# A nanobody against a baseplate wedge subunit

The target was a baseplate wedge subunit, or possibly one domain of it: MKEVNLYTGYIDKRDIPRVEDIVSDMINLYSEPPVLAEKIRDALYHAFFRVYIVDVIKHDRSVTNEDYDYEIRVEEASPTHVNFNTYGKFY

The starting binder was a 120-residue nanobody: EVQLVESGGGLVQPGGSLRLSCTTSTSLSSLSIVGWYRQAPGKQRELVASIFSWGYPIYADSMKGRFTISRDNARNTVFLEMNNLTTEDTAVYYCNAHRRTGRYSPDKYWGQGTQVTVSS

The site centered on a helical stretch of the target from Arg18 to Leu29, where acidic Glu20, Asp21 and Asp25 lay among hydrophobic Ile22, Met26 and Leu29 and polar Ser24 and Asn28. Around it were a second helical patch (Asp42, Ala43, His46, Ala47), strand residues Val4 and Leu6, and loop residues Lys2 and Tyr30. Numbering ran sequentially along each chain, without an antibody scheme.

All structures were models, and all binding effects were predicted by scoring their interfaces, not measured. Each mutant was built on and compared with the best design so far, called the incumbent.

## CDR2 and CDR3 around the helical face

The first mutant carried S105G in CDR3, where the binder's Ser105 had packed against the target's Met1. The result was a large predicted loss, and no reliable pose emerged. Glycine may have loosened the loop, but so modest a contact did not explain the size of the effect.

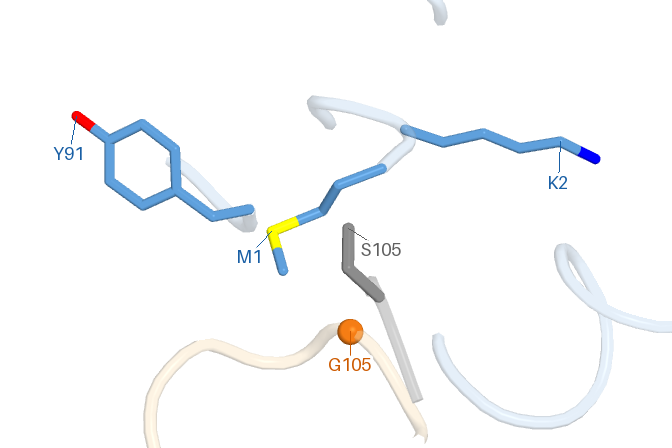
S105G near the target's Met1, Lys2 and Tyr91, with the old side chain gray, the new one orange and target residues blue. In every panel, a dashed line is a polar contact in that particular model; the text counts only contacts that most of the models share.

F52M and Y56D together replaced two CDR2 aromatics. Phe52 had rested on the target's Met26 and Leu29, and Tyr56 on its Met26, Ala43 and His46. Predicted affinity fell sharply, leaving the binder's position uncertain. Either lost ring could have mattered, as could an aspartate close to the target's Asp42.

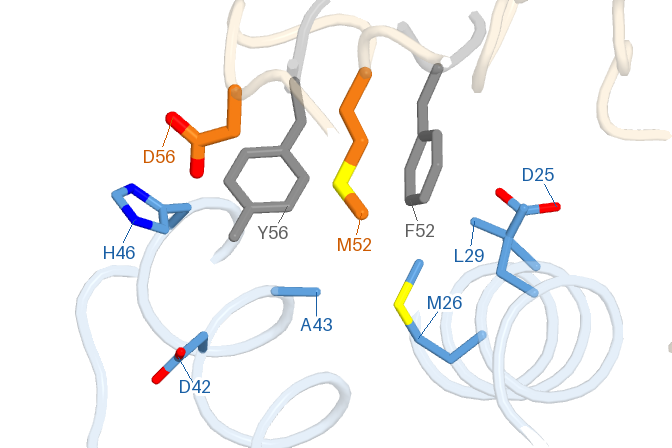
F52M and Y56D with the target's Met26, Leu29, Asp42, Ala43 and His46.

The next mutant paired W54L with H98F. The binder's Trp54 had covered the target's Ile22, Ala43, His46 and Ala47, while His98 in CDR3 had met Asn28. A large predicted loss followed, with no dependable model of the complex. Leucine offers less surface than tryptophan and phenylalanine lacks histidine's polarity, but the two effects could not be separated.

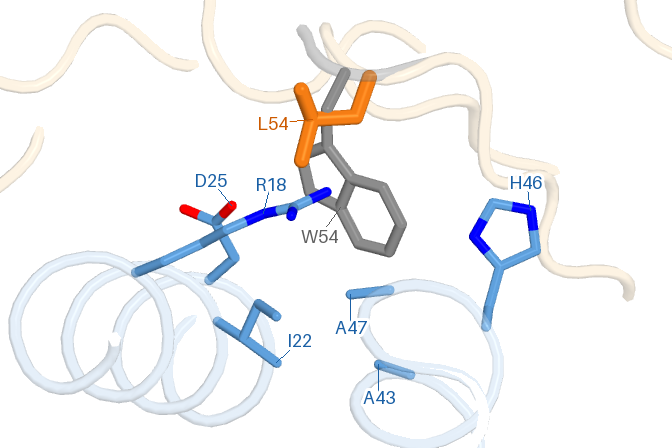
W54L beside the target's Ile22, Ala43, His46 and Ala47.

T101S removed a methyl group from a CDR3 residue that had made no consistent contact with the target. Predicted affinity was essentially unchanged, so the starting design remained the incumbent. Ser101 also stayed clear of the target, which probably explained the indifference.

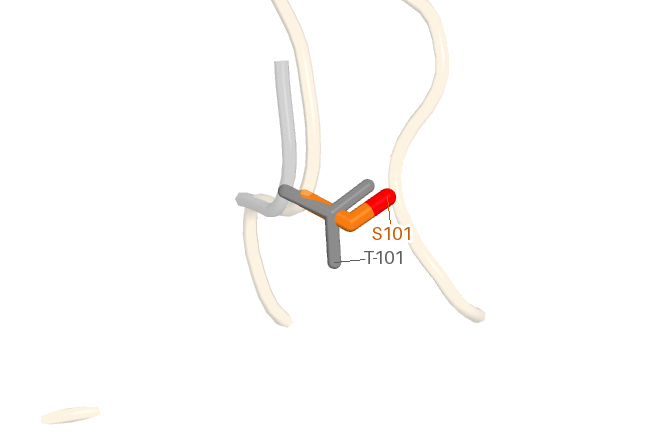
T101S, with no target residue close enough to be drawn.

## CDR2 between Met26 and His46

Y56T and I58V shortened two binder side chains: the tyrosine lying on the target's Met26, Ala43 and His46, and the isoleucine against its Tyr30. Predicted affinity dropped steeply, and the binder could not be placed with confidence. Trading a ring for threonine was the more drastic change, though valine's share of the loss was unknown.

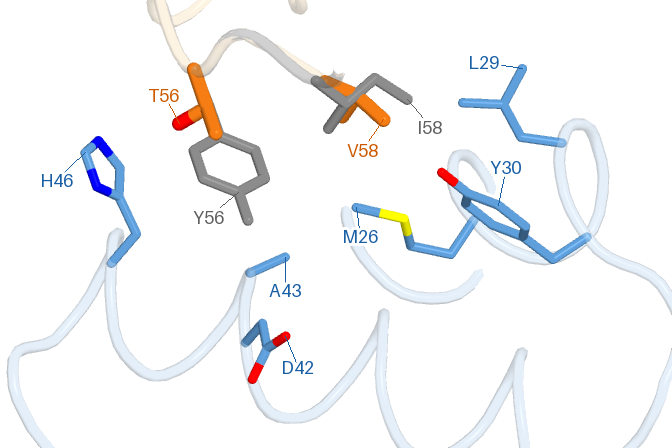
Y56T and I58V laid onto the earlier design's pose, near the target's Met26, Tyr30, Ala43 and His46.

W54F put a smaller aromatic where the binder's tryptophan had spanned the target's Ile22, Ala43, His46 and Ala47. This gave a clear predicted loss. Phe54 kept Ile22 and Ala47 but let go of Ala43 and His46. Elsewhere, the binder's Tyr56 picked up Asp42, His98 left Asn28, and Lys108 moved away from the target's like-charged Lys2. A single ring seemed too small to cover the patch.

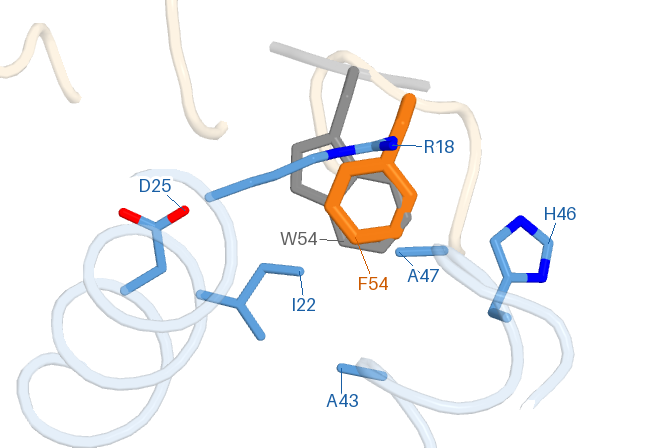
W54F among the target's Ile22, Ala43, His46 and Ala47.

Y56R exchanged the binder's ring on the target's Met26, Ala43 and His46 for a long, positive side chain. The predicted loss was large, and no trustworthy pose was found. Although the target's Asp42 lay nearby, a flexible, charged arginine apparently could not stand in for aromatic packing.

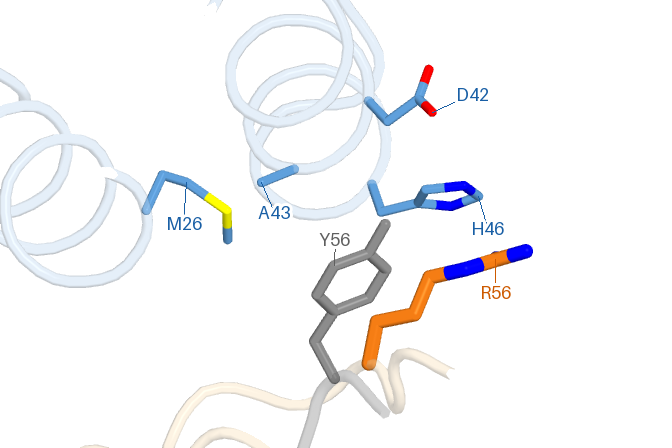
Y56R with the target's Met26, Asp42, Ala43 and His46.

Y56A cut the same tyrosine back to a methyl group, removing its reach toward those residues. Predicted affinity again fell far, without a settled pose. Because alanine added neither charge nor bulk, the simplest reading was that the tyrosine side chain itself was needed.

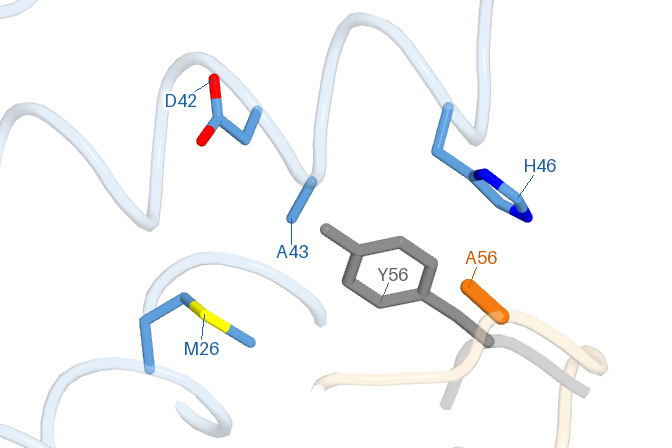
Y56A with the target's Met26, Asp42, Ala43 and His46.

## The Ser24–Asn28 edge and the Ile22 patch

Y104K and K108N both altered CDR3. Tyr104 had packed on the target's Val4 and Ser24 and formed a backbone hydrogen bond to Ser24, while Lys108 had sat near the target's Lys2. The pair produced a large predicted loss and no convincing pose. Any relief of lysine–lysine repulsion may have been outweighed by replacing a packed ring with a charge, but neither substitution was isolated.

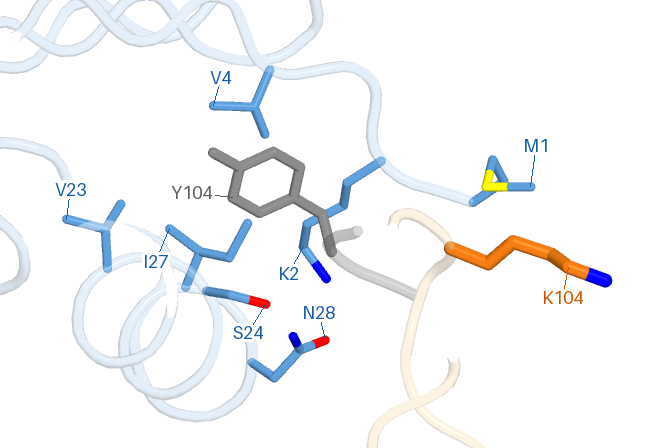
Y104K laid onto the earlier design's pose, near the target's Lys2, Val4, Ser24 and Asn28.

P106A replaced the CDR3 proline that had leaned on the target's Asn28. Predicted affinity rose clearly, and this mutant became the incumbent. Ala106 only grazed Asn28, but the binder's Lys108 now hydrogen-bonded to that residue's backbone and was no longer close to Lys2. Proline restricts backbone geometry, so removing it plausibly let the loop swap a repulsion for a favorable bond.

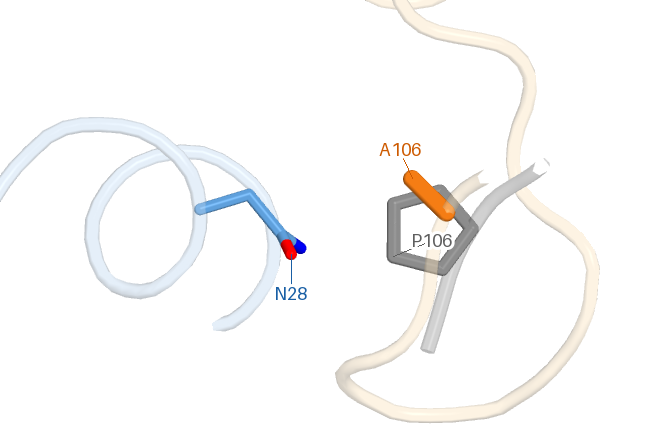
P106A next to the target's Asn28.

On this new background, W54F was combined with T101S. The binder's Trp54 had still covered the target's Ile22, Ala43, His46 and Ala47, and Thr101 had no regular partner. The outcome was a plain predicted loss. Phe54 missed His46, Ser101 remained out of contact, and Lys108 lost its bond to Asn28. The earlier single mutants pointed to W54F as the likely cause.

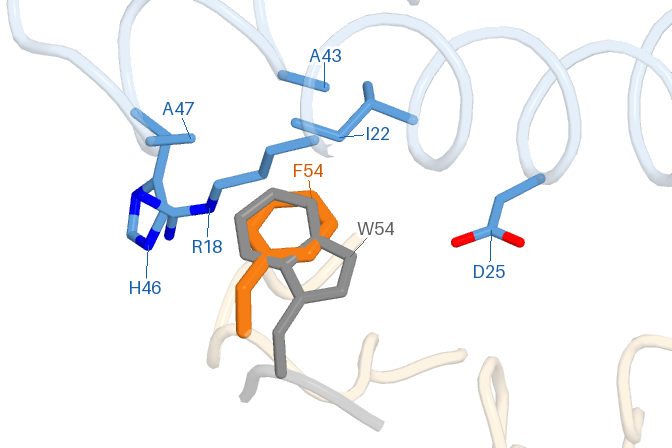
W54F near the target's Ile22, Ala43, His46 and Ala47.

F52E and Y104E introduced acids into both loops. The binder's Phe52 had lain on the target's Asp25, Met26 and Leu29, and Tyr104 on its Val4 and Ser24. Predicted affinity fell heavily, and the complex had no well-defined pose. Glutamates probably made poor partners for nonpolar surface on an already acidic helix, although either substitution might have been enough.

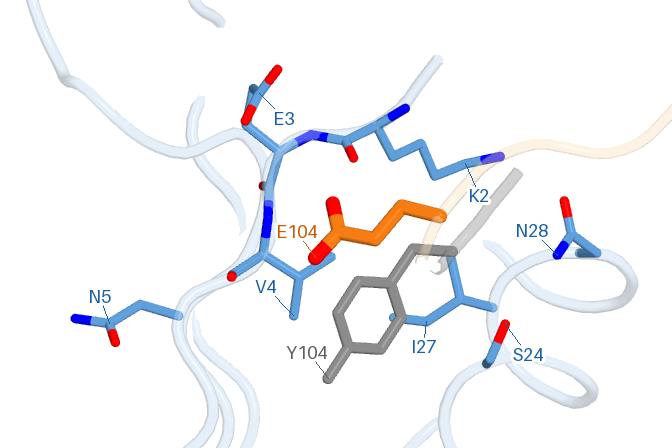
Y104E laid onto the earlier design's pose, with the target's Glu3, Val4, Ser24 and Asn28.

S105G returned, now beside Ala106, where the binder's serine had only brushed the target's Met1, Ser24 and Asn28. This time predicted affinity held about level, and the incumbent stayed. Gly105 kept faint contact with Ser24 and Asn28. The contrast with the first mutant suggested that tolerance for glycine depended on whether proline or alanine followed it.

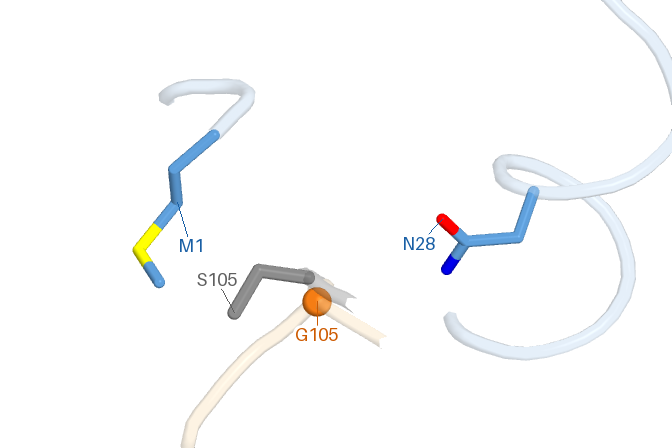
S105G with the target's Met1 and Asn28.

## The CDR2 loop and its flanks

W54G and K108N removed the binder's indole from the target's Ile22, Ala43, His46 and Ala47, along with the lysine that had bonded to the Asn28 backbone. A large predicted loss resulted, with no credible pose. Glycine would have left the patch bare, and asparagine may have been too short to keep the bond, but their contributions were confounded.

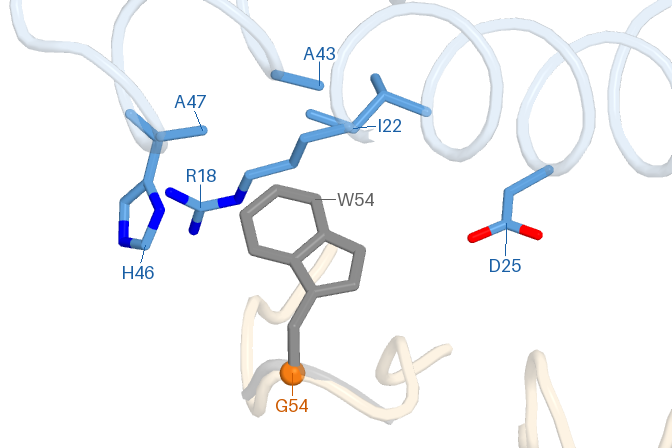
W54G laid onto the earlier design's pose, by the target's Ile22, Ala43, His46 and Ala47.

W54F was then made alone on the P106A incumbent, shrinking the ring system over that same patch. Predicted affinity fell distinctly. Phe54 retained only Ile22 and Ala47, while the binder's Tyr56 gained Asp42. Every Phe54 mutant had lost the target's His46, which supported the idea that tryptophan's extra reach mattered.

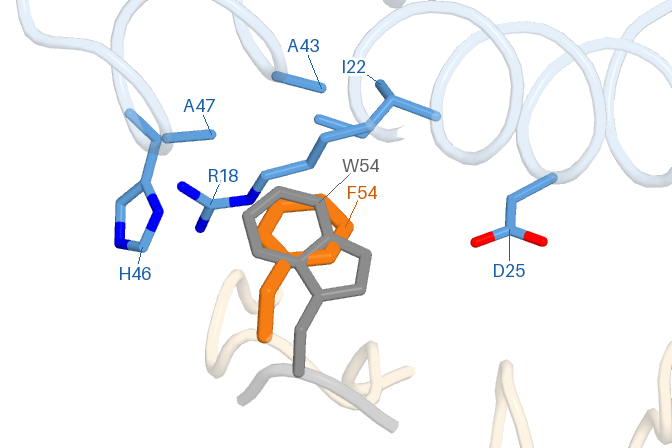
W54F beside the target's Ile22, Ala43, His46 and Ala47.

S50L enlarged a CDR2 serine that had scarcely reached the target's Leu29. There was no appreciable predicted change, and the substitution was not kept. Leu50 did pack on Leu29, but the binder's Ile33 lost Asp25 and its Ile58 lost Tyr30. The new hydrophobic contact seemed to be offset by disturbance to its neighbors.

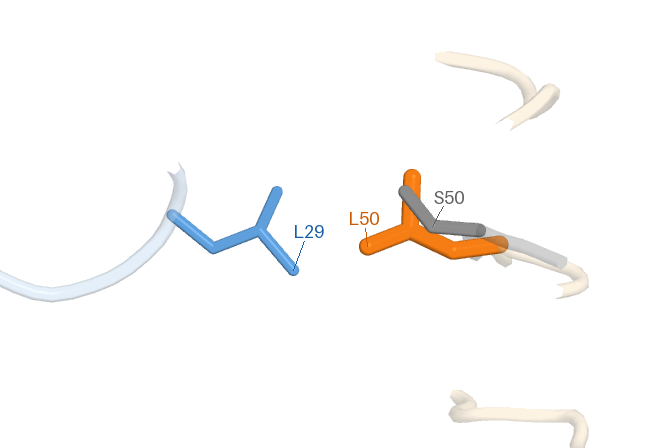
S50L facing the target's Leu29.

P57L came together with S105G. The binder's Pro57 had made no lasting target contact, and Ser105 had lightly touched Met1, Ser24 and Asn28. A clear predicted gain made this mutant the incumbent, with both substitutions carried forward.

Leu57 stayed off the target and Gly105 merely skimmed Ser24 and Asn28. However, the binder's Ile58 gained Met26, Ala106 packed on Asn28, and Tyr104 added a backbone hydrogen bond to Asn28. Since S105G alone had been neutral on this background, P57L or the combination was probably responsible, perhaps by letting the loops settle more closely.

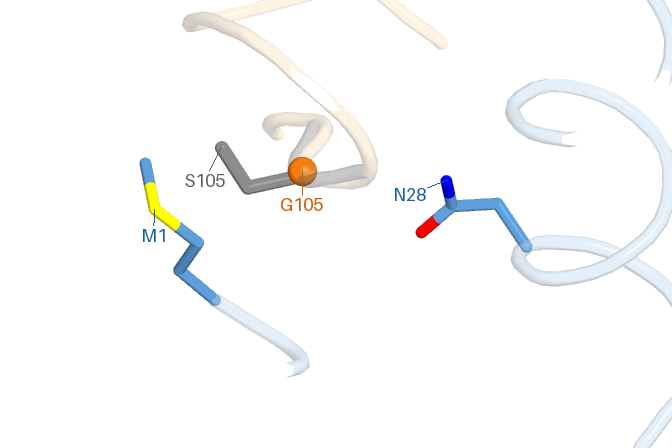
S105G near the target's Met1 and Asn28.

## CDR1 and CDR3 at Ser24 and Asp25

I33K placed a positive charge in CDR1, where isoleucine had packed on the target's Asp25 and Leu29. Predicted affinity fell steeply. Lys33 formed a salt bridge with Asp25 and touched Asp21, but it lost Leu29 and the binder adopted a different pose. The charge pair apparently could not make up for the original hydrophobic fit.

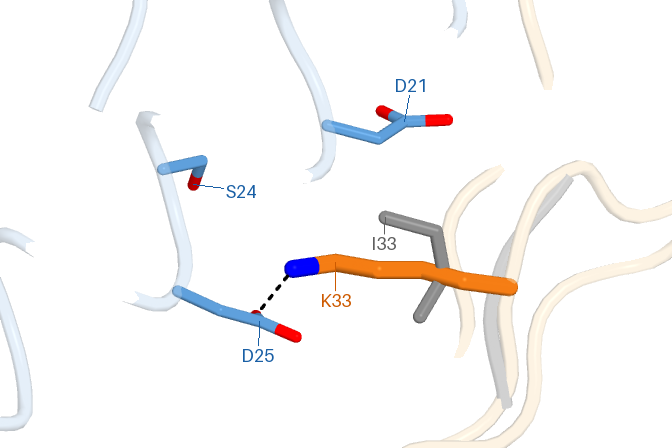
I33K with the old binder laid onto the new pose, near the target's Asp21, Ser24 and Asp25.

Y104F removed the hydroxyl from the binder's tyrosine, which had packed on the target's Val4, Val23, Ser24 and Ile27 and made backbone hydrogen bonds to Ser24 and Asn28. Predicted affinity stayed about the same, and the incumbent stood. Phe104 preserved those bonds and most of the packing, exchanging Ile27 for Leu6. The hydroxyl therefore appeared dispensable.

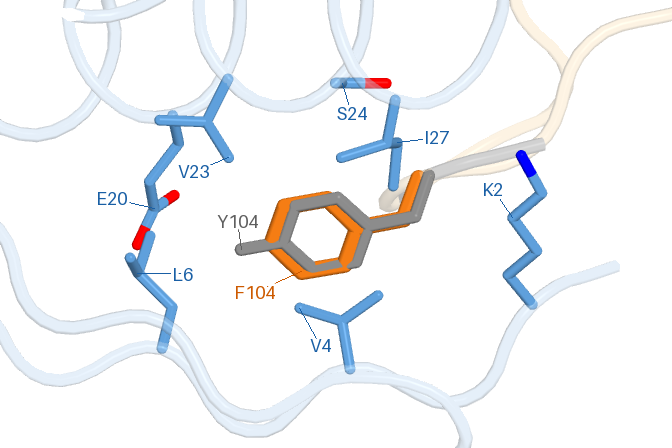
Y104F among the target's Val4, Leu6, Val23, Ser24 and Ile27.

## The interface as a whole

The best design carried P57L, S105G and P106A. It showed a large predicted gain over the start, with a moderately confident modeled interface.

Its sequence was: EVQLVESGGGLVQPGGSLRLSCTTSTSLSSLSIVGWYRQAPGKQRELVASIFSWGYLIYADSMKGRFTISRDNARNTVFLEMNNLTTEDTAVYYCNAHRRTGRYGADKYWGQGTQVTVSS

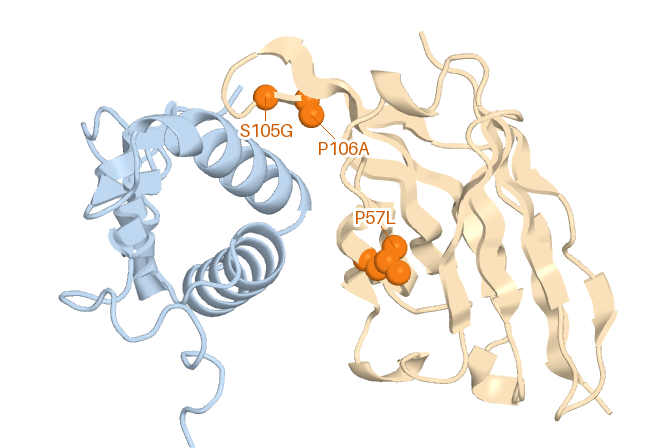
The whole final complex, with the target pale blue, the binder pale orange and the side chains that differ from the start as orange spheres.

The predictions favored broad aromatic coverage of the target's Ile22, Met26, Ala43, His46 and Ala47, supplied by the binder's Trp54 and Tyr56. Nonpolar Ile33, Phe52 and Ile58 extended that packing to Leu29 and Tyr30, although the latter two were changed only alongside other substitutions. At binder position 104, either tyrosine or phenylalanine suited the surface around the target's Val4 and Ser24.

In the final model, the binder's Arg100 paired with the target's Asp21 and Asp25, and Arg103 with Glu20, though neither arginine was varied. The preferred designs also had Lys108 bonded to the Asn28 backbone and away from Lys2, with alanine at 106 and, on that background, Leu57 with Gly105.

The predictions argued against shrinking Trp54 or Tyr56, placing glycine at 105 while Pro106 remained, and putting charges at the binder's packing positions, even where an opposite charge lay close by on the target.